# Shaping a minibinder against spb1

The target is serine protease spb1 from Bdellovibrio bacteriovorus, and the sequence shown may be a single domain of it.

Target sequence: MFKNFMLAAALMLASVTAAAEQSADCPLSFPGSELCATVEFAQAPNQNADSPFVLKVYDQTSTASVPALVDPAQLKVDLWMNMGHHGHGTSPVKIEKQEVGTFLISEAYFVMPGKWLIRVWINGEKSEMTVVVKP

Starting minibinder, 78 residues: GKTRDAYLYEFEAEIDGKEYIVDIIVRKKPGKSKWELYIFVYDPKKDDPFAEFEVEADKKPTKEEAKELFLEALKKSQ

Predicted complex (target, then binder):
Amino acid sequence: MFKNFMLAAALMLASVTAAAEQSADCPLSFPGSELCATVEFAQAPNQNADSPFVLKVYDQTSTASVPALVDPAQLKVDLWMNMGHHGHGTSPVKIEKQEVGTFLISEAYFVMPGKWLIRVWINGEKSEMTVVVKP
Amino acid sequence: GKTRDAYLYEFEAEIDGKEYIVDIIVRKKPGKSKWELYIFVYDPKKDDPFAEFEVEADKKPTKEEAKELFLEALKKSQ
């Protein structure tokens, strides 16, 4: 016999180590790179101070049930407010890698209330999501 | 009101006969007493700035002081 334990342990370890916790949706889609990114604020963004958030990047080519966190080759992030005929940005954000595929975005100053876009570029491919900043 | 770490001053400016929108983000340097001005000059029809300047200040500038710092930066860039 008697190798059943090694096979089962290998399968369980591979499944656990390959898996990352999946978010509920894919708010930032990068079909050209086959990547997805999510944004999570620890505190609701506000116009008075730095409103840092965590950006996570997932590989969508995996056949695993939970997509794996990966490092994008090039990552750019900014904040943009579209005001109809005219938009405006804000000062540059700071990007700090926390672990593979996990980035703390800080110095994020939403300087007005309203609808802002978090704009993300990976290898020149742009994706954006709306964030509402209360008055 | 409330004390804020960042402010936006916005105004129109004419440069070489053309109207632009100037946005100045004024923010306190993290962990410092000094302030930074991030100055963006926009063509109203475009998302990317026509010009950008960075200026430092020892205290929070008023809108009028920020306009003066913009004009100085613009003059130096020309």
């Amino acid at each position: 016999m008697f190798k059943n334990f090694m096979l089962a342990a290998a399968l369980m370890l591979a499944s656990v180590t390959a898996a990352a916790e999946q978010s509920a949706d894919c708010p930032l889609s990068f079909p050209g790179s086959e990547l997805c990114a999510t944004v999570e604020f620890a505190q609701a963004p506000n116009q008075n101070a730095d409103s840092p958030f965590v950006l996570k990047v997932y590989d969508q080519t995996s056949t695993a049930s939970v997509p794996a966190l990966v490092d994008p080759a090039q990552l750019k992030v900014d904040l943009w407010m579209n005001m109809g005929h005219h938009g405006h940005g804000t000062s540059p954000v700071k990007i700090e890698k926390q672990e593979v595929g996990t980035f703390l975005i800080s110095e994020a100053y939403f300087v007005m209330p309203g609808k802002w876009l978090i704009r993300v570029w990976i290898n020149g491919e742009k994706s954006e999501m709306t964030v509402v900043v209360k008055p | 009101g409330k004390t804020r770490d960042a402010y936006l001053y916005e105004f129109e400016a004419e440069i070489d006969g053309k109207e632009y929108i100037v946005d100045i983000i004024v923010r306190k340097k993290p962990g410092k007493s000094k302030w930074e001005l991030y100055i963006f000059v926009y063509d109203p029809k475009k998302d990317d700035p026509f010009a950008e300047f960075e200026v430092e200040a020892d205290k929070k500038p008023t809108k009028e002081e920020a306009k003066e710092l913009f004009l100085e930066a613009l003059k130096k860039s020309q």

The site lies mostly in the target's loops, at Q47–D50, H85–P92, E107, Y109, V111 and M112, with strand residues W80, R119 and K126 alongside. The binder faces it with three strands and nearby loops. All structures and binding effects here are computed, and none was measured.

Every substitution is in the binder. Each mutant is compared with the parent sequence, the best design up to that point.

## The loop facing N48, and the second strand

K2D with D5P is predicted to destabilize the complex greatly. In the parent sequence, binder K2 has no steady target contact, while D5 forms a backbone-to-backbone hydrogen bond with target N48 and rests against target Y109. The mutant cannot be placed confidently, and either substitution could be responsible.

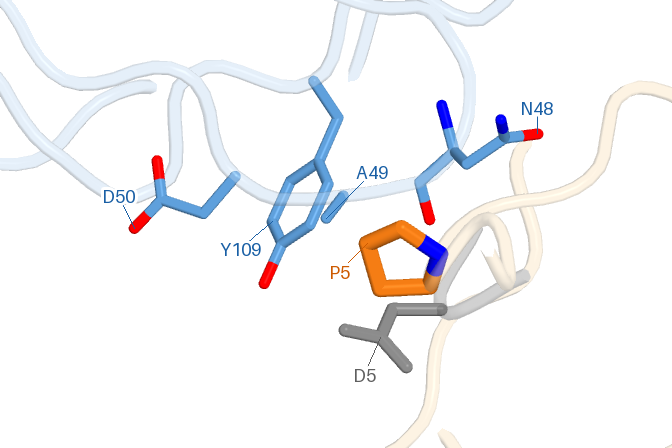
D5P, overlaid on the parent's pose near target N48, A49, D50 and Y109, with the old side chain gray, the new one orange and target residues blue. These views use one predicted model apiece and draw its polar contacts as dashes; the discussion ignores those that don't recur across predictions.

Pairing D5P with K29L also brings a large predicted loss. Binder K29, a loop residue, has no lasting contact to give up, and again no reliable pose emerges. Suspicion falls on the shared proline.

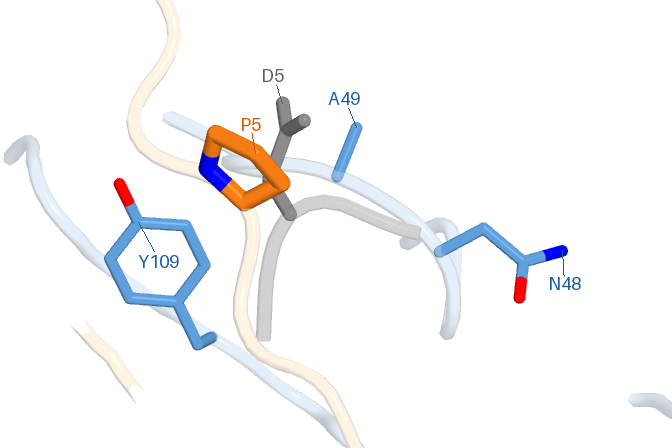
D5P beside target N48, A49 and Y109.

I24V leaves computed binding about the same. Neither isoleucine nor valine at this second-strand position makes steady contact with the target, so removing one carbon probably matters little to the interface.

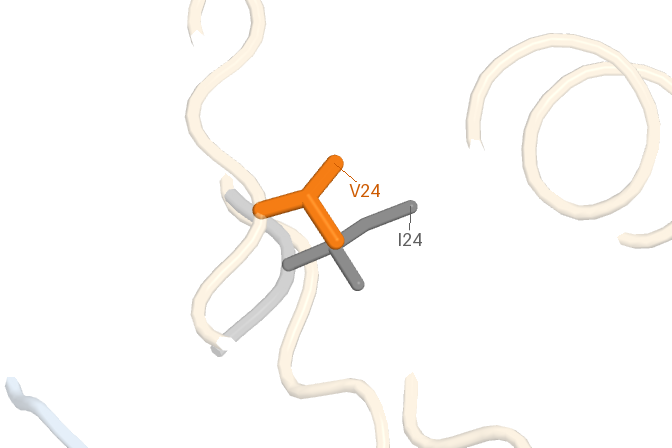
I24V, with no target residue close enough to draw.

With D5P alone, computed binding goes down sharply and the pose is uncertain. Proline has no backbone NH and restricts the chain, which might disturb the pairing with target N48. In this parent sequence, it is enough to explain both earlier losses.

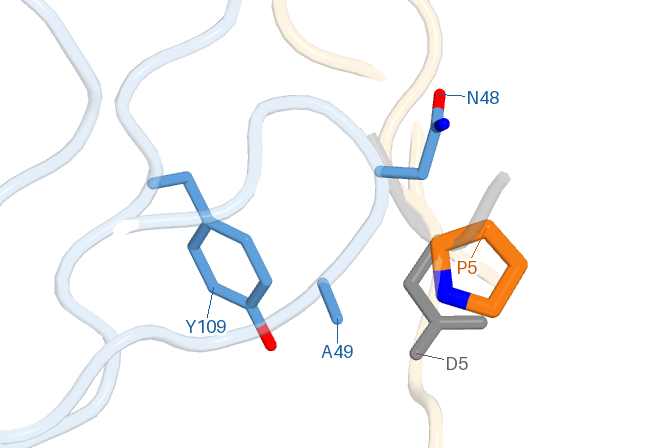
D5P with target N48, A49 and Y109.

## The surface around Y109 and V111

K29L with K45G comes out ahead in the prediction. Neither binder lysine had a steady contact. L29 now lies against target E107 and Y109, while G45, in another loop, only grazes target H85, and binder L8 loses its contact with target M112. Leucine's nonpolar surface plausibly suits the tyrosine ring, though the two substitutions cannot be credited separately. Both enter the parent sequence.

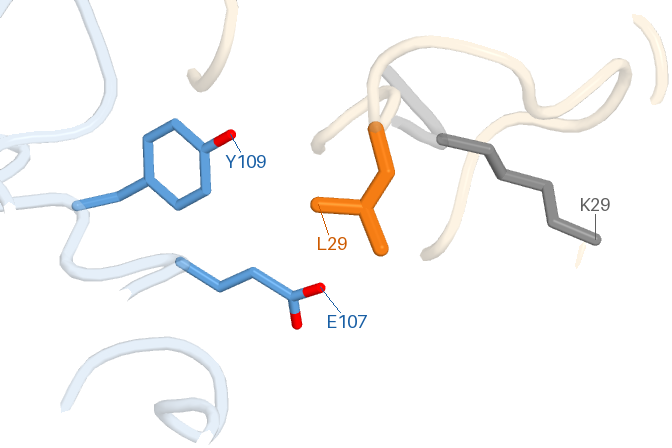
K29L next to target E107 and Y109.

D5L with L8V is predicted to diminish binding severely. Binder D5 had paired with the backbone of target N48 and touched A49 and Y109, and first-strand L8 had leaned on target V111. The shorter valine might not reach as far, but without a dependable pose the cause stays open.

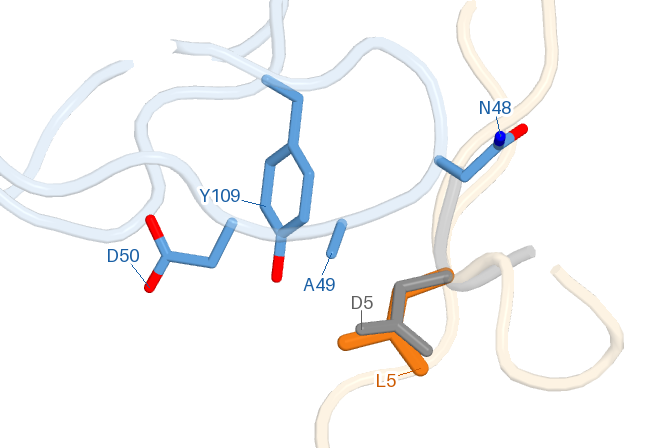
D5L among target N48, A49, D50 and Y109.

R4W with I25L falls far behind in the prediction. Binder R4 had hydrogen-bonded to target N48 and to the backbones of Q47 and V111, while second-strand I25 lay against target T90, S91 and V111. The mutant has no convincing placement. Tryptophan is unlikely to replace arginine's spread of hydrogen-bond donors, although leucine's different branching may also matter.

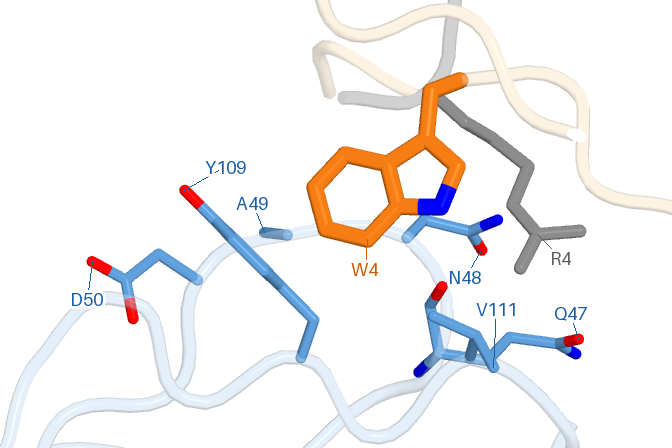
R4W near target Q47, N48, Y109 and V111.

For A6S with L8I, both in the first strand, computed binding goes down. Binder S6 touches target Y109 as alanine did, and I8 keeps target V111 while adding H88 and M112. The contacts do not explain the loss, though a polar hydroxyl beside the tyrosine may be a cost.

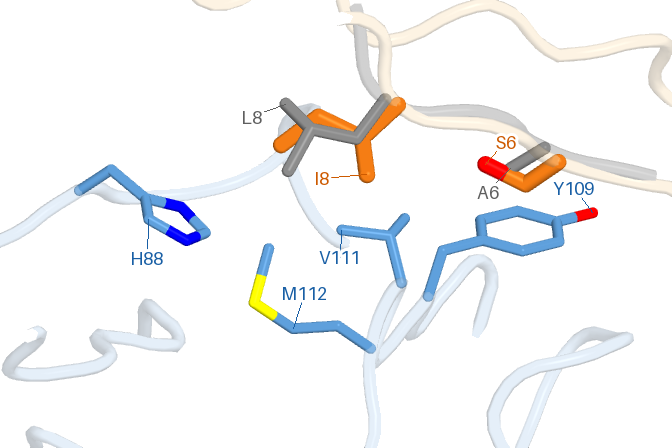
A6S and L8I with target H88, Y109, V111 and M112.

E10Y with R27M gives a large predicted loss. Binder E10, on the first strand, had only brushed target H86. Second-strand R27 had formed a salt bridge with target E107, hydrogen-bonded to S91 and the P92 backbone, and lain against S91 and Y109. Methionine cannot reproduce that polar network, making it the likelier culprit, but it is not tested alone and no clear pose is found.

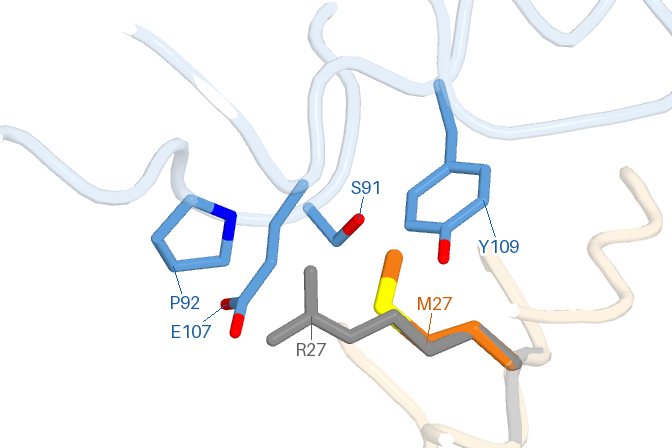
R27M, overlaid on the parent's pose, with target S91, P92, E107 and Y109.

A6D alone is predicted to destabilize the complex strongly. The binder's alanine had rested on target Y109, and the aspartate mutant has no trustworthy pose. A charged group probably pays too much to shed its water against this largely nonpolar patch.

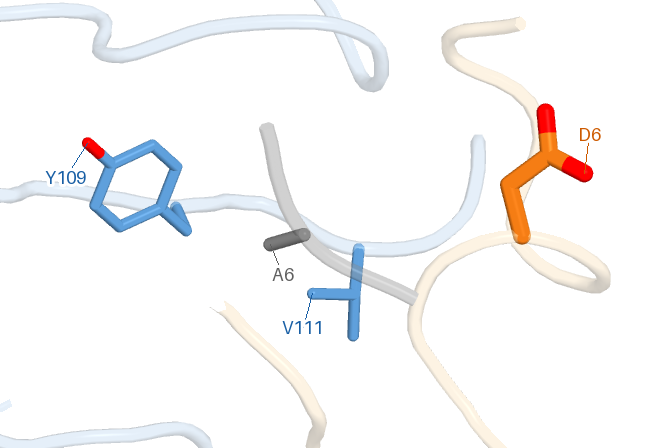
A6D, overlaid on the parent's pose, beside target Y109 and V111.

## Along the loop from H85 to P92

D5P with F40Y is predicted to boost binding. On the binder's third strand, F40 had simply touched target T90, whereas Y40 hydrogen-bonds to its backbone, a bond phenylalanine's ring cannot offer. Binder P5 loses the backbone bond to target N48 but nestles against N48, A49 and Y109. The pose shifts, binder L8 gains contact with target H88, and binder R4 loses its hydrogen bond to target N48.

Both substitutions are carried forward. Proline's earlier losses evidently depend on context: Y40, or the inherited L29 and G45, may support a pose that accommodates it. Whether proline itself helps is unresolved.

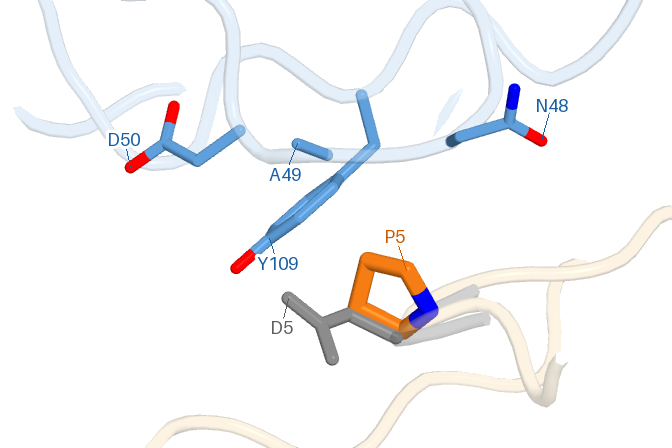
D5P facing target N48, A49, D50 and Y109.

E10P yields a predicted gain and joins the parent sequence. Binder E10 had by now formed a hydrogen bond with target H86, and P10 gives this up for a glancing contact with target H88. The pose moves again, and binder loop residue D47 gains a salt bridge with target K126. The benefit may come from this repositioning, since proline itself contacts so little.

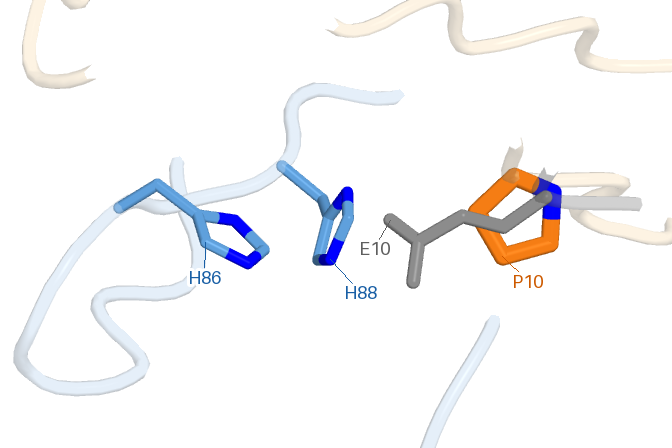
E10P near target H86 and H88.

## The Y109 patch, H88 and the basic residues

A6I with L29Y comes out far behind in the prediction. Binder A6 and L29 had both touched target Y109, with L29 also meeting E107. Two larger side chains may crowd that surface, but the mutant's placement is too uncertain to tell which interferes.

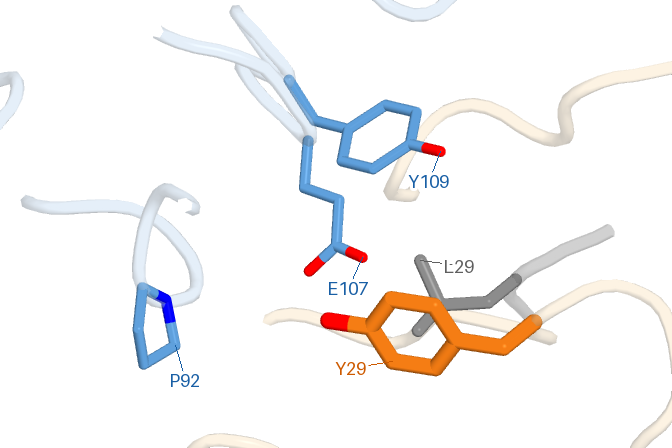
L29Y, overlaid on the parent's pose, with target P92, E107 and Y109.

With A6E, computed binding drops steeply. Binder E6 retains target Y109, adds V111, and forms hydrogen bonds with S91, including its backbone. However, binder L8 loses target V111 and M112, and binder R4 no longer lies against target N48. Binder D47 gains a backbone hydrogen bond to target R119 but sits near the like charge of target E128. The new bonds apparently fail to repay the disrupted packing and unfavorable charge placement.

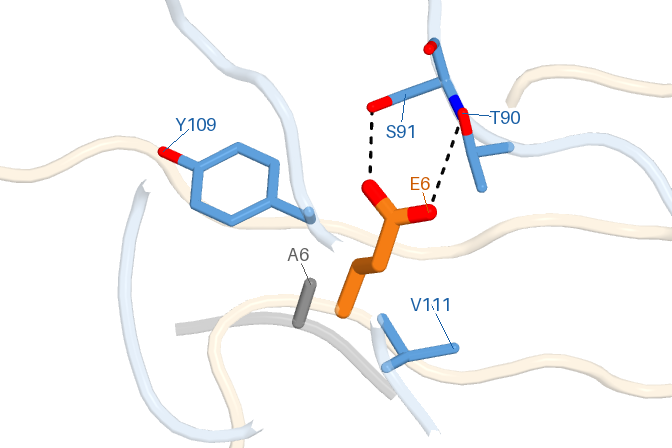
A6E among target T90, S91, Y109 and V111.

D23N with L29K is predicted to diminish binding greatly, and no pose is well supported. Binder D23, on the second strand, had both touched and hydrogen-bonded to target H88, and asparagine removes its charge. Restoring lysine at binder position 29 probably forfeits leucine's contacts with target E107 and Y109. Either could account for the result.

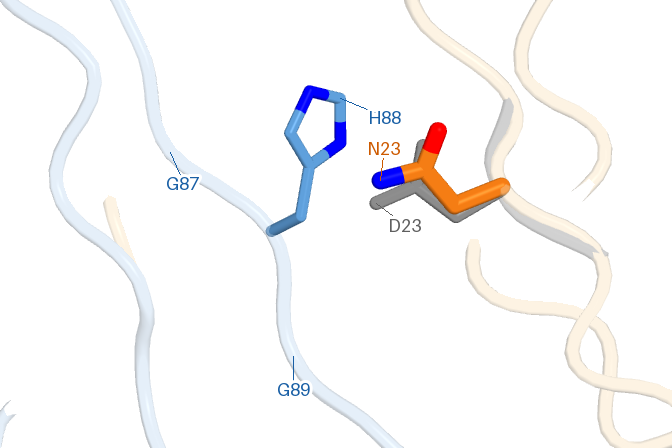
D23N, overlaid on the parent's pose, near target G87, H88 and G89.

L29Y with D47S produces a large predicted loss, with no reliable placement. Binder D47 had rested on target W80 and formed salt bridges with R119 and K126, which neutral serine cannot make. Tyrosine also replaces the leucine lying against target E107 and Y109, so the loss cannot be assigned to charge alone.

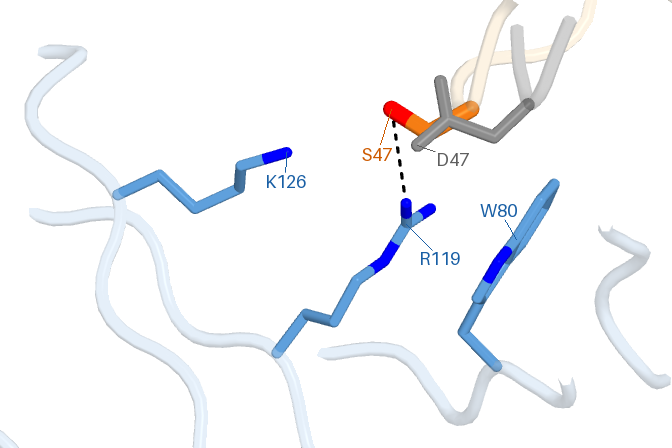
D47S beside target W80, R119 and K126.

## The whole interface

The best design carries D5P, E10P, K29L, F40Y and K45G. It comes out far ahead of the start in the prediction, and its modelled interface is confident.

Final sequence: GKTRPAYLYPFEAEIDGKEYIVDIIVRKLPGKSKWELYIYVYDPGKDDPFAEFEVEADKKPTKEEAKELFLEALKKSQ

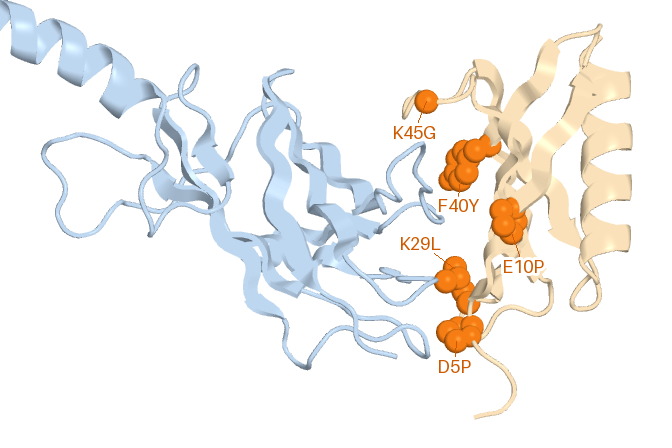
The final complex, with the target pale blue, the binder pale orange and side chains that differ from the start as orange spheres.

The predictions favor modest nonpolar side chains around target Y109, V111 and M112: alanine at binder position 6 and leucines at 8 and 29. Position 6 has the most direct evidence, since either acidic residue alone causes a large predicted loss. Mutants with serine or isoleucine there, or tyrosine at 29, also fall behind, though always with a second substitution.

Around that patch, the predictions favor keeping matched polar partners: binder R4 for target Q47 and the V111 backbone, R27 for target S91, P92 and E107, D23 for target H88, Y40 for the target T90 backbone, and D47 for target R119 and K126. Support for these comes from contacts and paired substitutions. Binder I21, I25, Y38 and Y42 add packing against target H86, T90–P92 and W80.

Proline is favored at binder position 10, but succeeds at 5 only alongside other changes. The predictions argue against placing charge or bulk at position 6, removing the charged partners, or adding contacts at the expense of existing packing.